Designing a small helical binder for a hydrolase

This site on a hydrolase is made mostly of loops, where greasy side chains lie among polar groups and exposed backbone. A binder has to cover the nonpolar surface without leaving polar atoms cut off from both water and a partner. Every structure and every effect on binding below comes from a computer model, not from measurement.

Target sequence: MIYCFDIDGTICTLTFNSSYEKAQPFPEMLKKINSLYDEGHRIIFFTARGCTSGIDHTDLTLRQLEEWGVKYHELIMNRKPHYDLLVDDKAINVEDFKRATGLK

Starting binder, a three-helix protein of 92 residues: SRERYVREIQRLLRRGNRTVDRLQGYDVEEEIERLEDEINDIFEKLMDFQVNPEKFSDRELDRLFRELRRLLRRFERRAEEFLREERRRRHQ

Backbone model:
Amino acid sequence: MIYCFDIDGTICTLTFNSSYEKAQPFPEMLKKINSLYDEGHRIIFFTARGCTSGIDHTDLTLRQLEEWGVKYHELIMNRKPHYDLLVDDKAINVEDFKRATGLK
Amino acid sequence: SRERYVREIQRLLRRGNRTVDRLQGYDVEEEIERLEDEINDIFEKLMDFQVNPEKFSDRELDRLFRELRRLLRRFERRAEEFLREERRRRHQ
Repeated sequence: MIYCFDIDGTICTLTFNSSYEKAQPFPEMLKKINSLYDEGHRIIFFTARGCTSGIDHTDLTLRQLEEWGVKYHELIMNRKPHYDLLVDDKAINVEDFKRATGLK
Repeated sequence: SRERYVREIQRLLRRGNRTVDRLQGYDVEEEIERLEDEINDIFEKLMDFQVNPEKFSDRELDRLFRELRRLLRRFERRAEEFLREERRRRHQ
């Protein structure tokens, strides 16, 4: 399967005022993603970091993913728009994903 | 419940960041910068809660949420006043 994950609020805490360097990872979510990777699924990260400010946060984001030890195939930067709500037939919110996969 | 607290933290984060977005591109006053710093300090503690919930009592969480809501209201009020004044200057 191909999984596409957001970053902020999904695999790490949301931050105030684009202070992404202060984001703390969610360990159980990262373990689940690594399990999906090891089972042969393709893992994509898709983030809106920098979309409003125009600042490129690629180097920080790559460093964080490495430091957090998450396994993935692709990081997509600078292409995700800002939105308040996504309506999509292939979407699941974080809380429902946690319930469906047995995460706390 | 923990889930309820986490949802409230995320709601308050999105609320605060909406005002930050409105201020983007302006040289804001020192008071607004201080409010941003104070709000961020509270959110850093709430980030710790999201990762380590056992370290926090309900009493501590209630205190943090009350202070955060107070700061957010002041931040929003000061930002609105600042933006209104900036619009007036542009239309002189």

Each step mutates the baseline, the best design so far, and is compared with it. Residues belong to the binder unless marked as the target's.

Step 1. In helix 1, L13 lies against target L14, T15 and F16, and V20 against target F16 and N17. What do L13F and V20K do? Result: Predicted affinity is essentially unchanged, and the baseline stands. F13 loses target F16, while K20 keeps both neighbours, probably through its hydrocarbon stem. A new salt bridge from R18 to target D84 may offset lost packing.

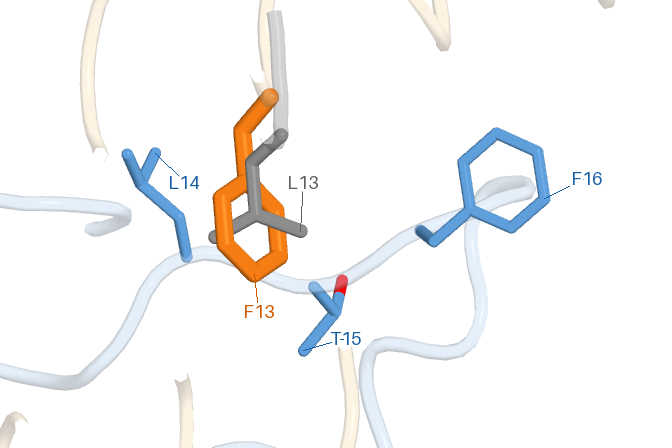
L13F beside target L14, T15 and F16, with the old side chain gray, the new one orange and target residues blue. Throughout, dashed lines are the polar contacts of just the one model drawn; a bond that most other predictions lack is treated as absent in the text.

Step 2. Also in helix 1, R14 grazes target L14, while N17 packs against target F16 and hydrogen-bonds to the backbone of target T15 and N17. How do R14W and N17D fare? Result: Predicted affinity decreases, so both are dropped. W14 only brushes target D84, and D17 keeps just the bond to target N17. Aspartate lacks the amide's hydrogen-bond donor, a plausible cause of the loss.

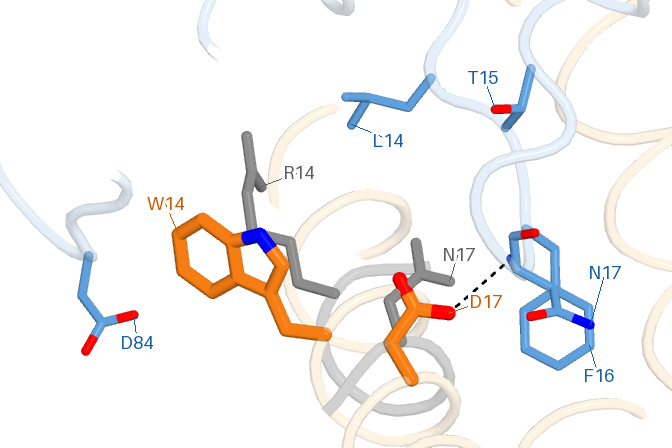
N17D and R14W with target L14, T15, F16, N17 and D84.

Step 3. D21 in helix 1 skims target T52, and M47 in helix 2 rests on target T13 and K22. What follows from D21E and M47N? Result: Predicted affinity holds steady, and neither is kept. E21 hydrogen-bonds to target H82. N47 retains target T13 and bonds to the backbone of target L14. These polar contacts may compensate for leaving target K22.

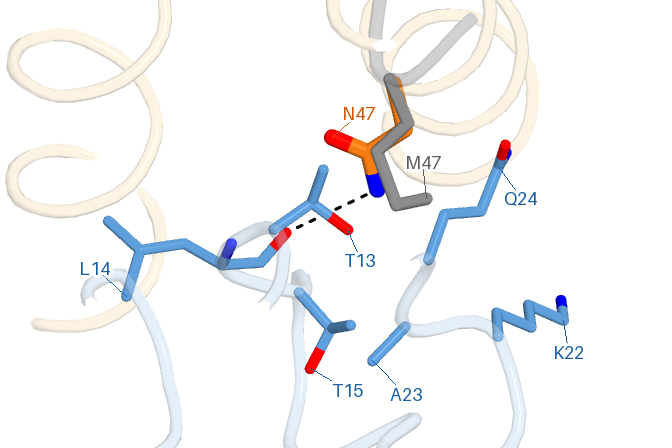
M47N near target T13, L14 and K22.

Step 4. Q24, in a binder loop, touches target T52 and S53 and hydrogen-bonds to the former's backbone. I39 in helix 2 meets target F16. What about Q24E with I39V? Result: The baseline stays, with predicted affinity about level. E24 loses the bond, suggesting that it contributes little, and the smaller V39 still reaches target F16.

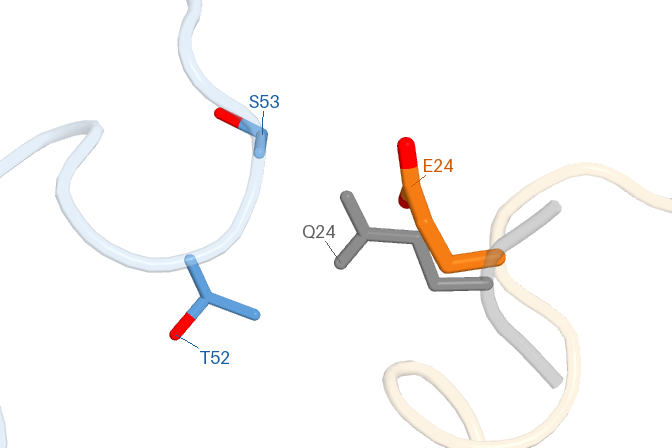
Q24E beside target T52 and S53.

Step 5. R14 sits at the edge of target L14, and E36 in helix 2 leans on target F16. Do R14K and E36K matter? Result: Predicted affinity hardly moves, and neither is adopted. K14 has no lasting contact, and K36 only grazes target F16 and N17. Tolerance of a charge reversal suggests that position 36 is peripheral.

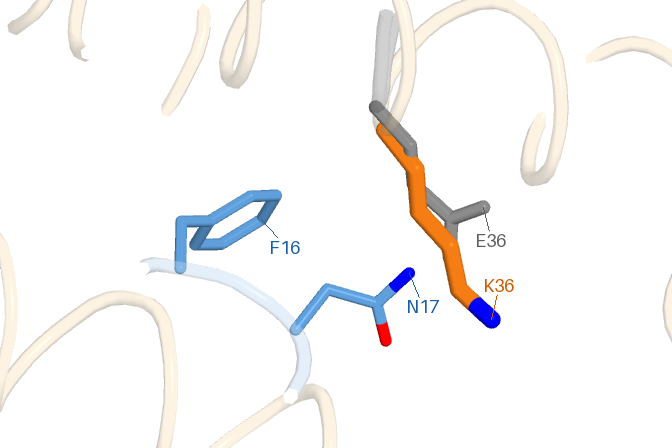
E36K near target F16 and N17.

Step 6. Q10 in helix 1 contacts target L14, and N40 in helix 2 contacts target F16. What happens when they trade amides, through Q10N and N40Q? Result: Predicted affinity increases greatly, and this becomes the baseline. Both keep their packing, and Q40 adds a hydrogen bond to target S19. Glutamine's extra methylene probably supplies the reach, though the pair cannot show which mutation earns the gain.

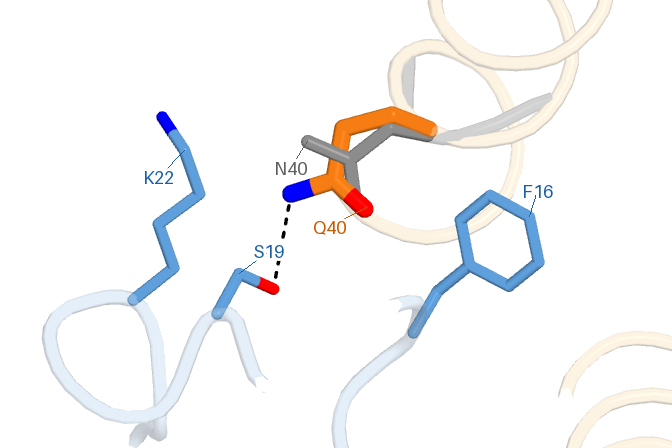
N40Q with target F16, S19 and K22.

Step 7. V20 covers target F16 and N17, and Q50 in helix 2 rests against target T13. What is the effect of V20K with Q50L? Result: A large decrease in predicted affinity rules the pair out. K20 loses target F16, and L50 scarcely reaches target T13 and F26. A baseline salt bridge from R7 to target E95 also disappears. V20K was tolerated in step 1, so suspicion falls on Q50L, although the background differs.

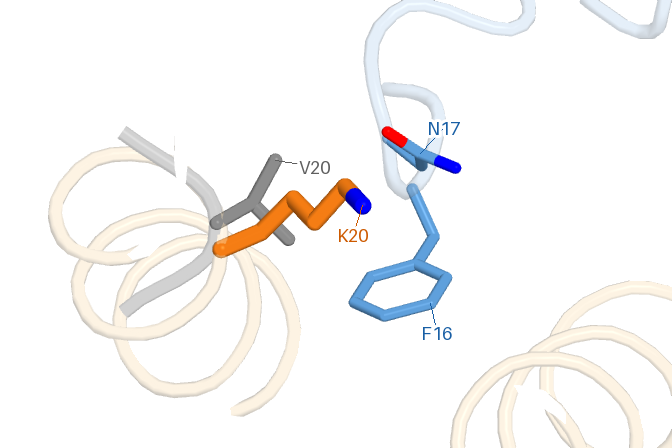
V20K beside target F16 and N17.

Step 8. M47 and Q50 share target T13, and M47 also reaches target K22. How do M47G and Q50E compare with the baseline? Result: Predicted affinity decreases, and both are discarded. E50 packs against target T13 and F26, but G47 makes only glancing contact. Glycine removes the side chain and tends to destabilize helices, which may outweigh a new hydrogen bond from D48 to target Q24.

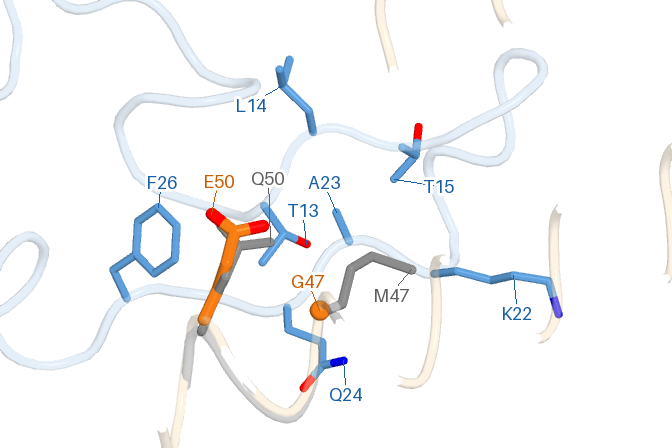
M47G and Q50E with target T13, K22, Q24 and F26.

Step 9. In helix 2, F43 presses on target F16, and V51 on target Q24 and F26. What do F43L and V51L bring? Result: The pair is set aside because predicted affinity decreases. L51 adds target T13, but L43 nearly loses target F16, and L13 slips off target T15 and F16. Leucine may be a poor substitute for ring-to-ring packing.

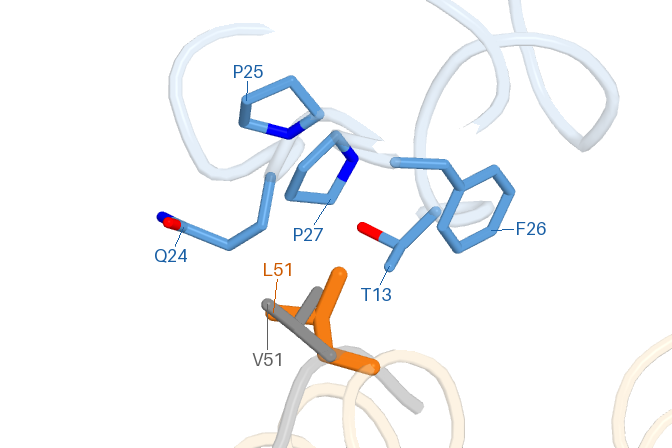
V51L near target T13, Q24 and F26.

Step 10. E3 in helix 1 is in faint contact with target E95, and I39 borders target F16. What comes of E3L and I39F? Result: Predicted affinity decreases, leaving the baseline in place. L3 remains marginal. F39 touches target F16, but F43 shifts from that ring to target L14 and T15, suggesting that the added bulk crowds it out.

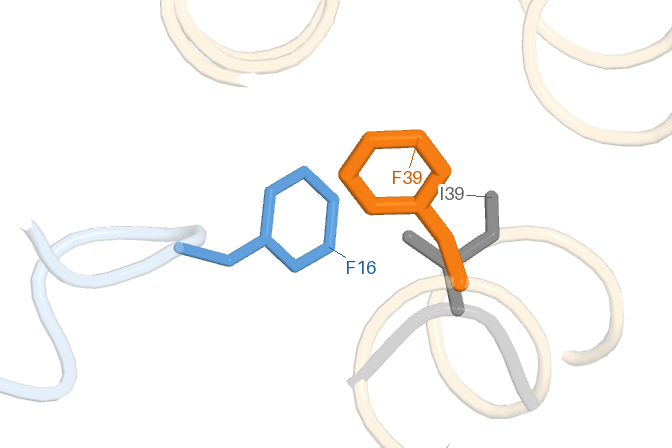
I39F beside target F16.

Step 11. R14 brushes target L14, while E44 in helix 2 forms a salt bridge with target K22. How does the design respond to R14W and E44D? Result: There is no real change in predicted affinity or in the baseline. W14 finds no stable partner and R7 loses its salt bridge, but the shorter D44 still pairs with target K22. Tolerance of R14W here points to N17D as the likelier problem in step 2.

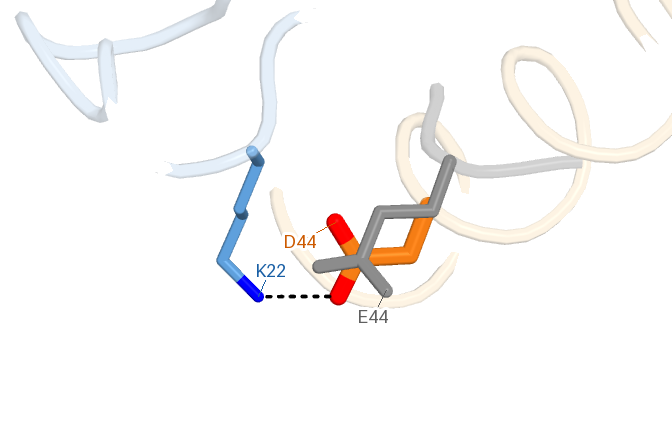
E44D with target K22.

Step 12. V20 packs against target F16 and N17, which E36 now only skims. What do V20A and E36Q change? Result: Predicted affinity is much the same, and neither is retained. A20 keeps only target N17, Q36 stays marginal, and Q40 comes off target F16. These contacts with the ring appear dispensable.

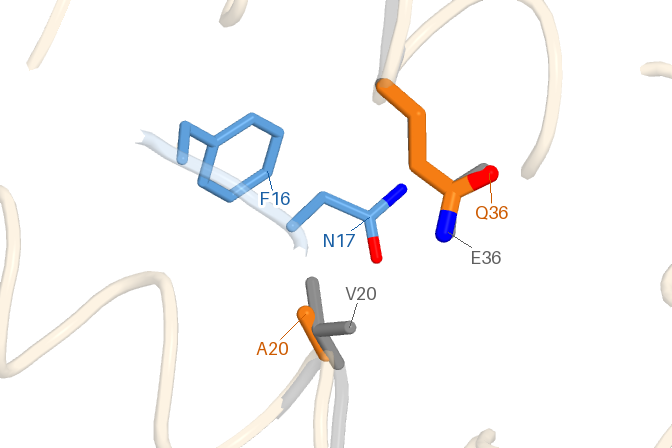
V20A and E36Q near target F16 and N17.

Step 13. Q40 touches target F16 and hydrogen-bonds to target S19, while M47 spans target T13 and K22. Where do Q40N and M47Q lead? Result: Predicted affinity decreases, so the baseline remains. Q47 hydrogen-bonds to target T13 and the backbone of target K22, but N40 loses target S19. Together with step 6, this supports the longer amide at position 40, without isolating it.

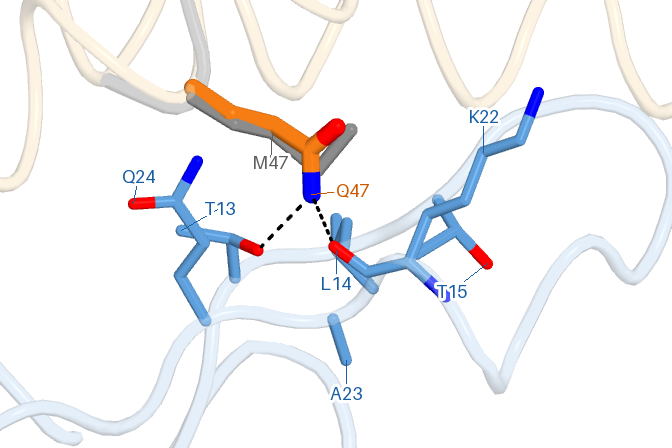
M47Q near target T13 and K22.

Step 14. R2 in helix 1 has no persistent target contact, and Q24 sits against target T52 and S53, bonding to the former's backbone. What about R2I and Q24N? Result: With predicted affinity virtually unmoved, neither is kept. I2 stays clear of the target. N24 preserves the bond but loses the packing, which seems to count for little.

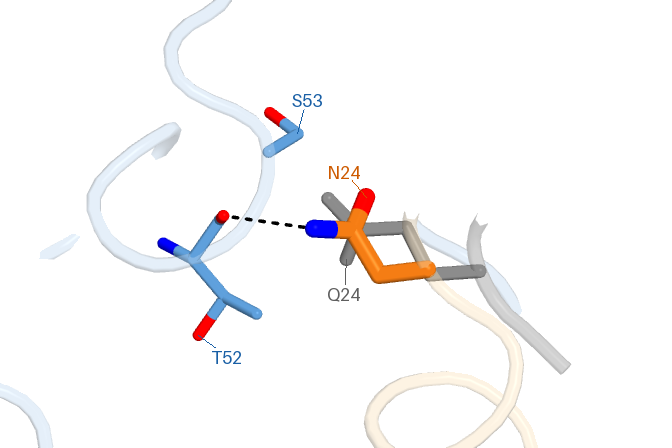
Q24N beside target T52 and S53.

Step 15. In helix 1, R7 forms a salt bridge with target E95, and N10 lies on target L14. What do R7I and N10G do? Result: Predicted affinity decreases, and both are dropped. I7 loses its partner, and G10 hardly meets target L14. The bridge vanished harmlessly in step 11, so glycine's lost packing and flexibility may matter more.

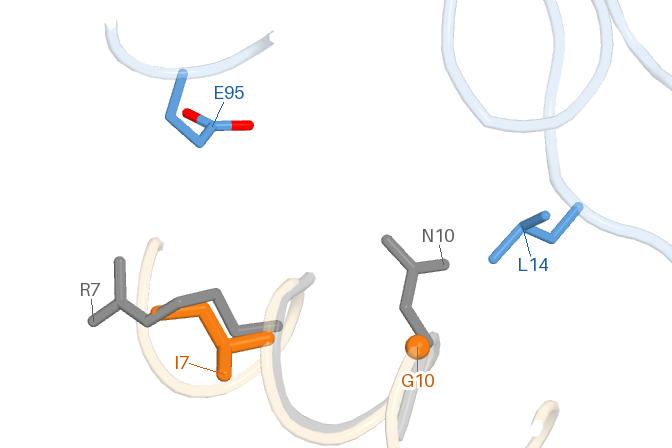
R7I and N10G with target L14 and E95.

Step 16. L13 covers target L14, T15 and F16, and F75 in helix 3 also meets target F16. How do L13M and F75Y fare? Result: Predicted affinity increases, and both join the baseline. Each keeps the same partners, while R14 settles onto target L14 and V51 leaves target F26. Flexible methionine may fit the loop more snugly, but the contacts do not clearly explain the gain or assign it to either mutation.

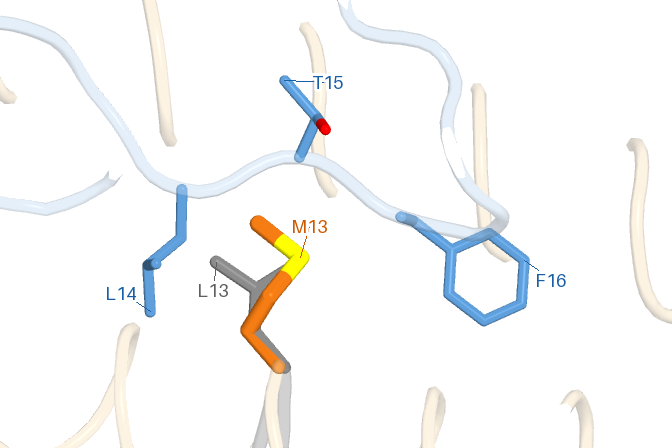
L13M with target L14, T15 and F16.

Step 17. Neither E31 in helix 2 nor R74 in helix 3 keeps contact with the target. Do E31I and R74Q have an effect? Result: Predicted affinity stays level, and the baseline is unchanged. The new side chains are also away from the interface, which probably explains it.

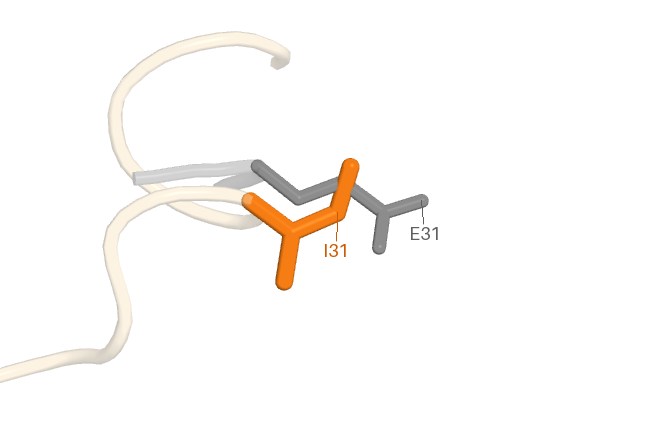
E31I, with no target residue close enough to draw.

Step 18. Q24 touches target T52 and bonds to its backbone, and E36 again leans on target F16. What follows from Q24V and E36Q? Result: Neither is adopted, as predicted affinity barely differs. Q36 retains target F16, while V24 lets go of the target altogether, further evidence that this loop contact is optional.

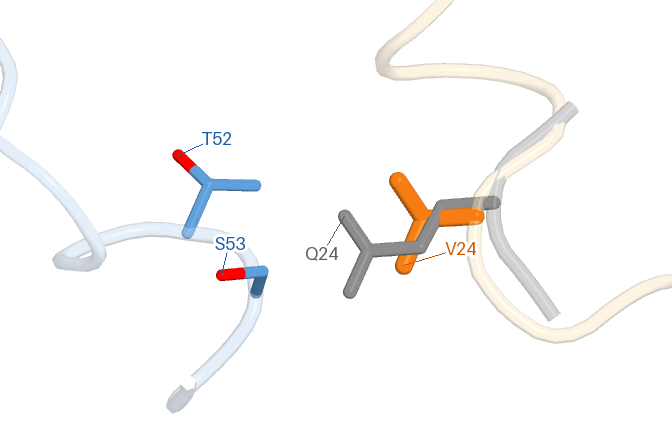
Q24V near target T52 and S53.

Step 19. M13 lies across target L14, T15 and F16, and E44 pairs with target K22. What happens with M13Q and E44K? Result: Predicted affinity decreases sharply, and both are rejected. The binder shifts, placing Q13 on target F26 and K44 on target Q24, and the R7 salt bridge breaks. A polar residue in a greasy patch and a lysine facing another lysine could each be responsible.

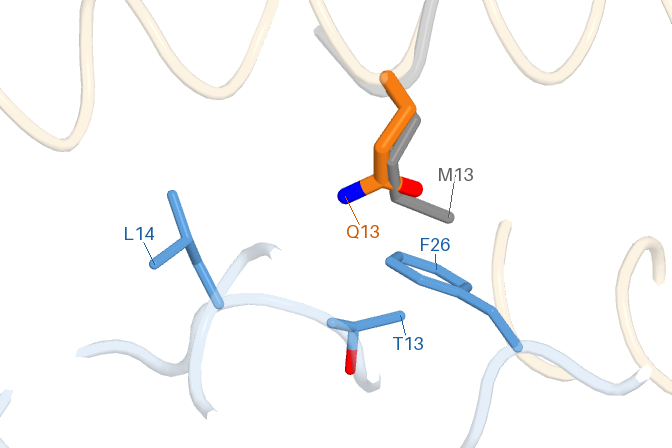
M13Q with target T13, L14 and F26, with the old binder laid onto the new pose.

The best design is that of step 16, carrying Q10N, L13M, N40Q and F75Y. Its predicted affinity is far above that of the start, and its interface is modelled with confidence.

Final sequence: SRERYVREINRLMRRGNRTVDRLQGYDVEEEIERLEDEIQDIFEKLMDFQVNPEKFSDRELDRLFRELRRLLRRYERRAEEFLREERRRRHQ

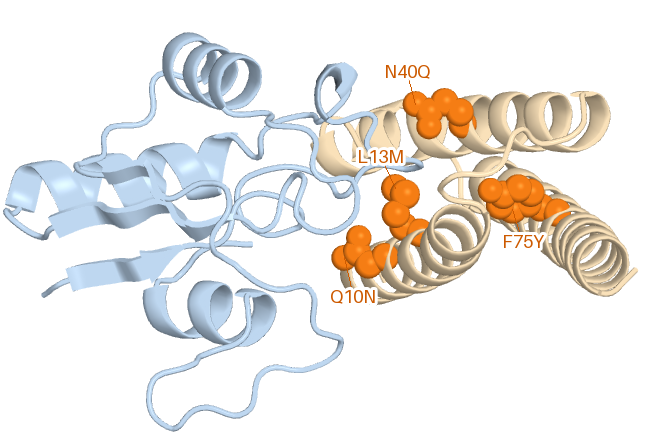
The final complex, with the target pale blue, the binder pale orange and side chains that differ from the start as orange spheres.

The predictions favor a binder that surrounds target F16 with a nonpolar residue at 13, a modest branched one at 39, and aromatic rings at 43 and 75. Around this core they favor asparagine at 17 for the target's backbone, glutamine at 40 for target S19, and an acid at 44 for target K22. N10 covers target L14, M47 and Q50 cover target T13, and R7 pairs with target E95. Positions 14, 24 and 36 appear permissive. Because mutations came in pairs, the warnings are inferences: avoid glycine at 10 or 47, glutamine at 13, aspartate at 17, extra bulk at 39, leucine at 43 or 50, a shorter amide at 40, and positive charge at 44.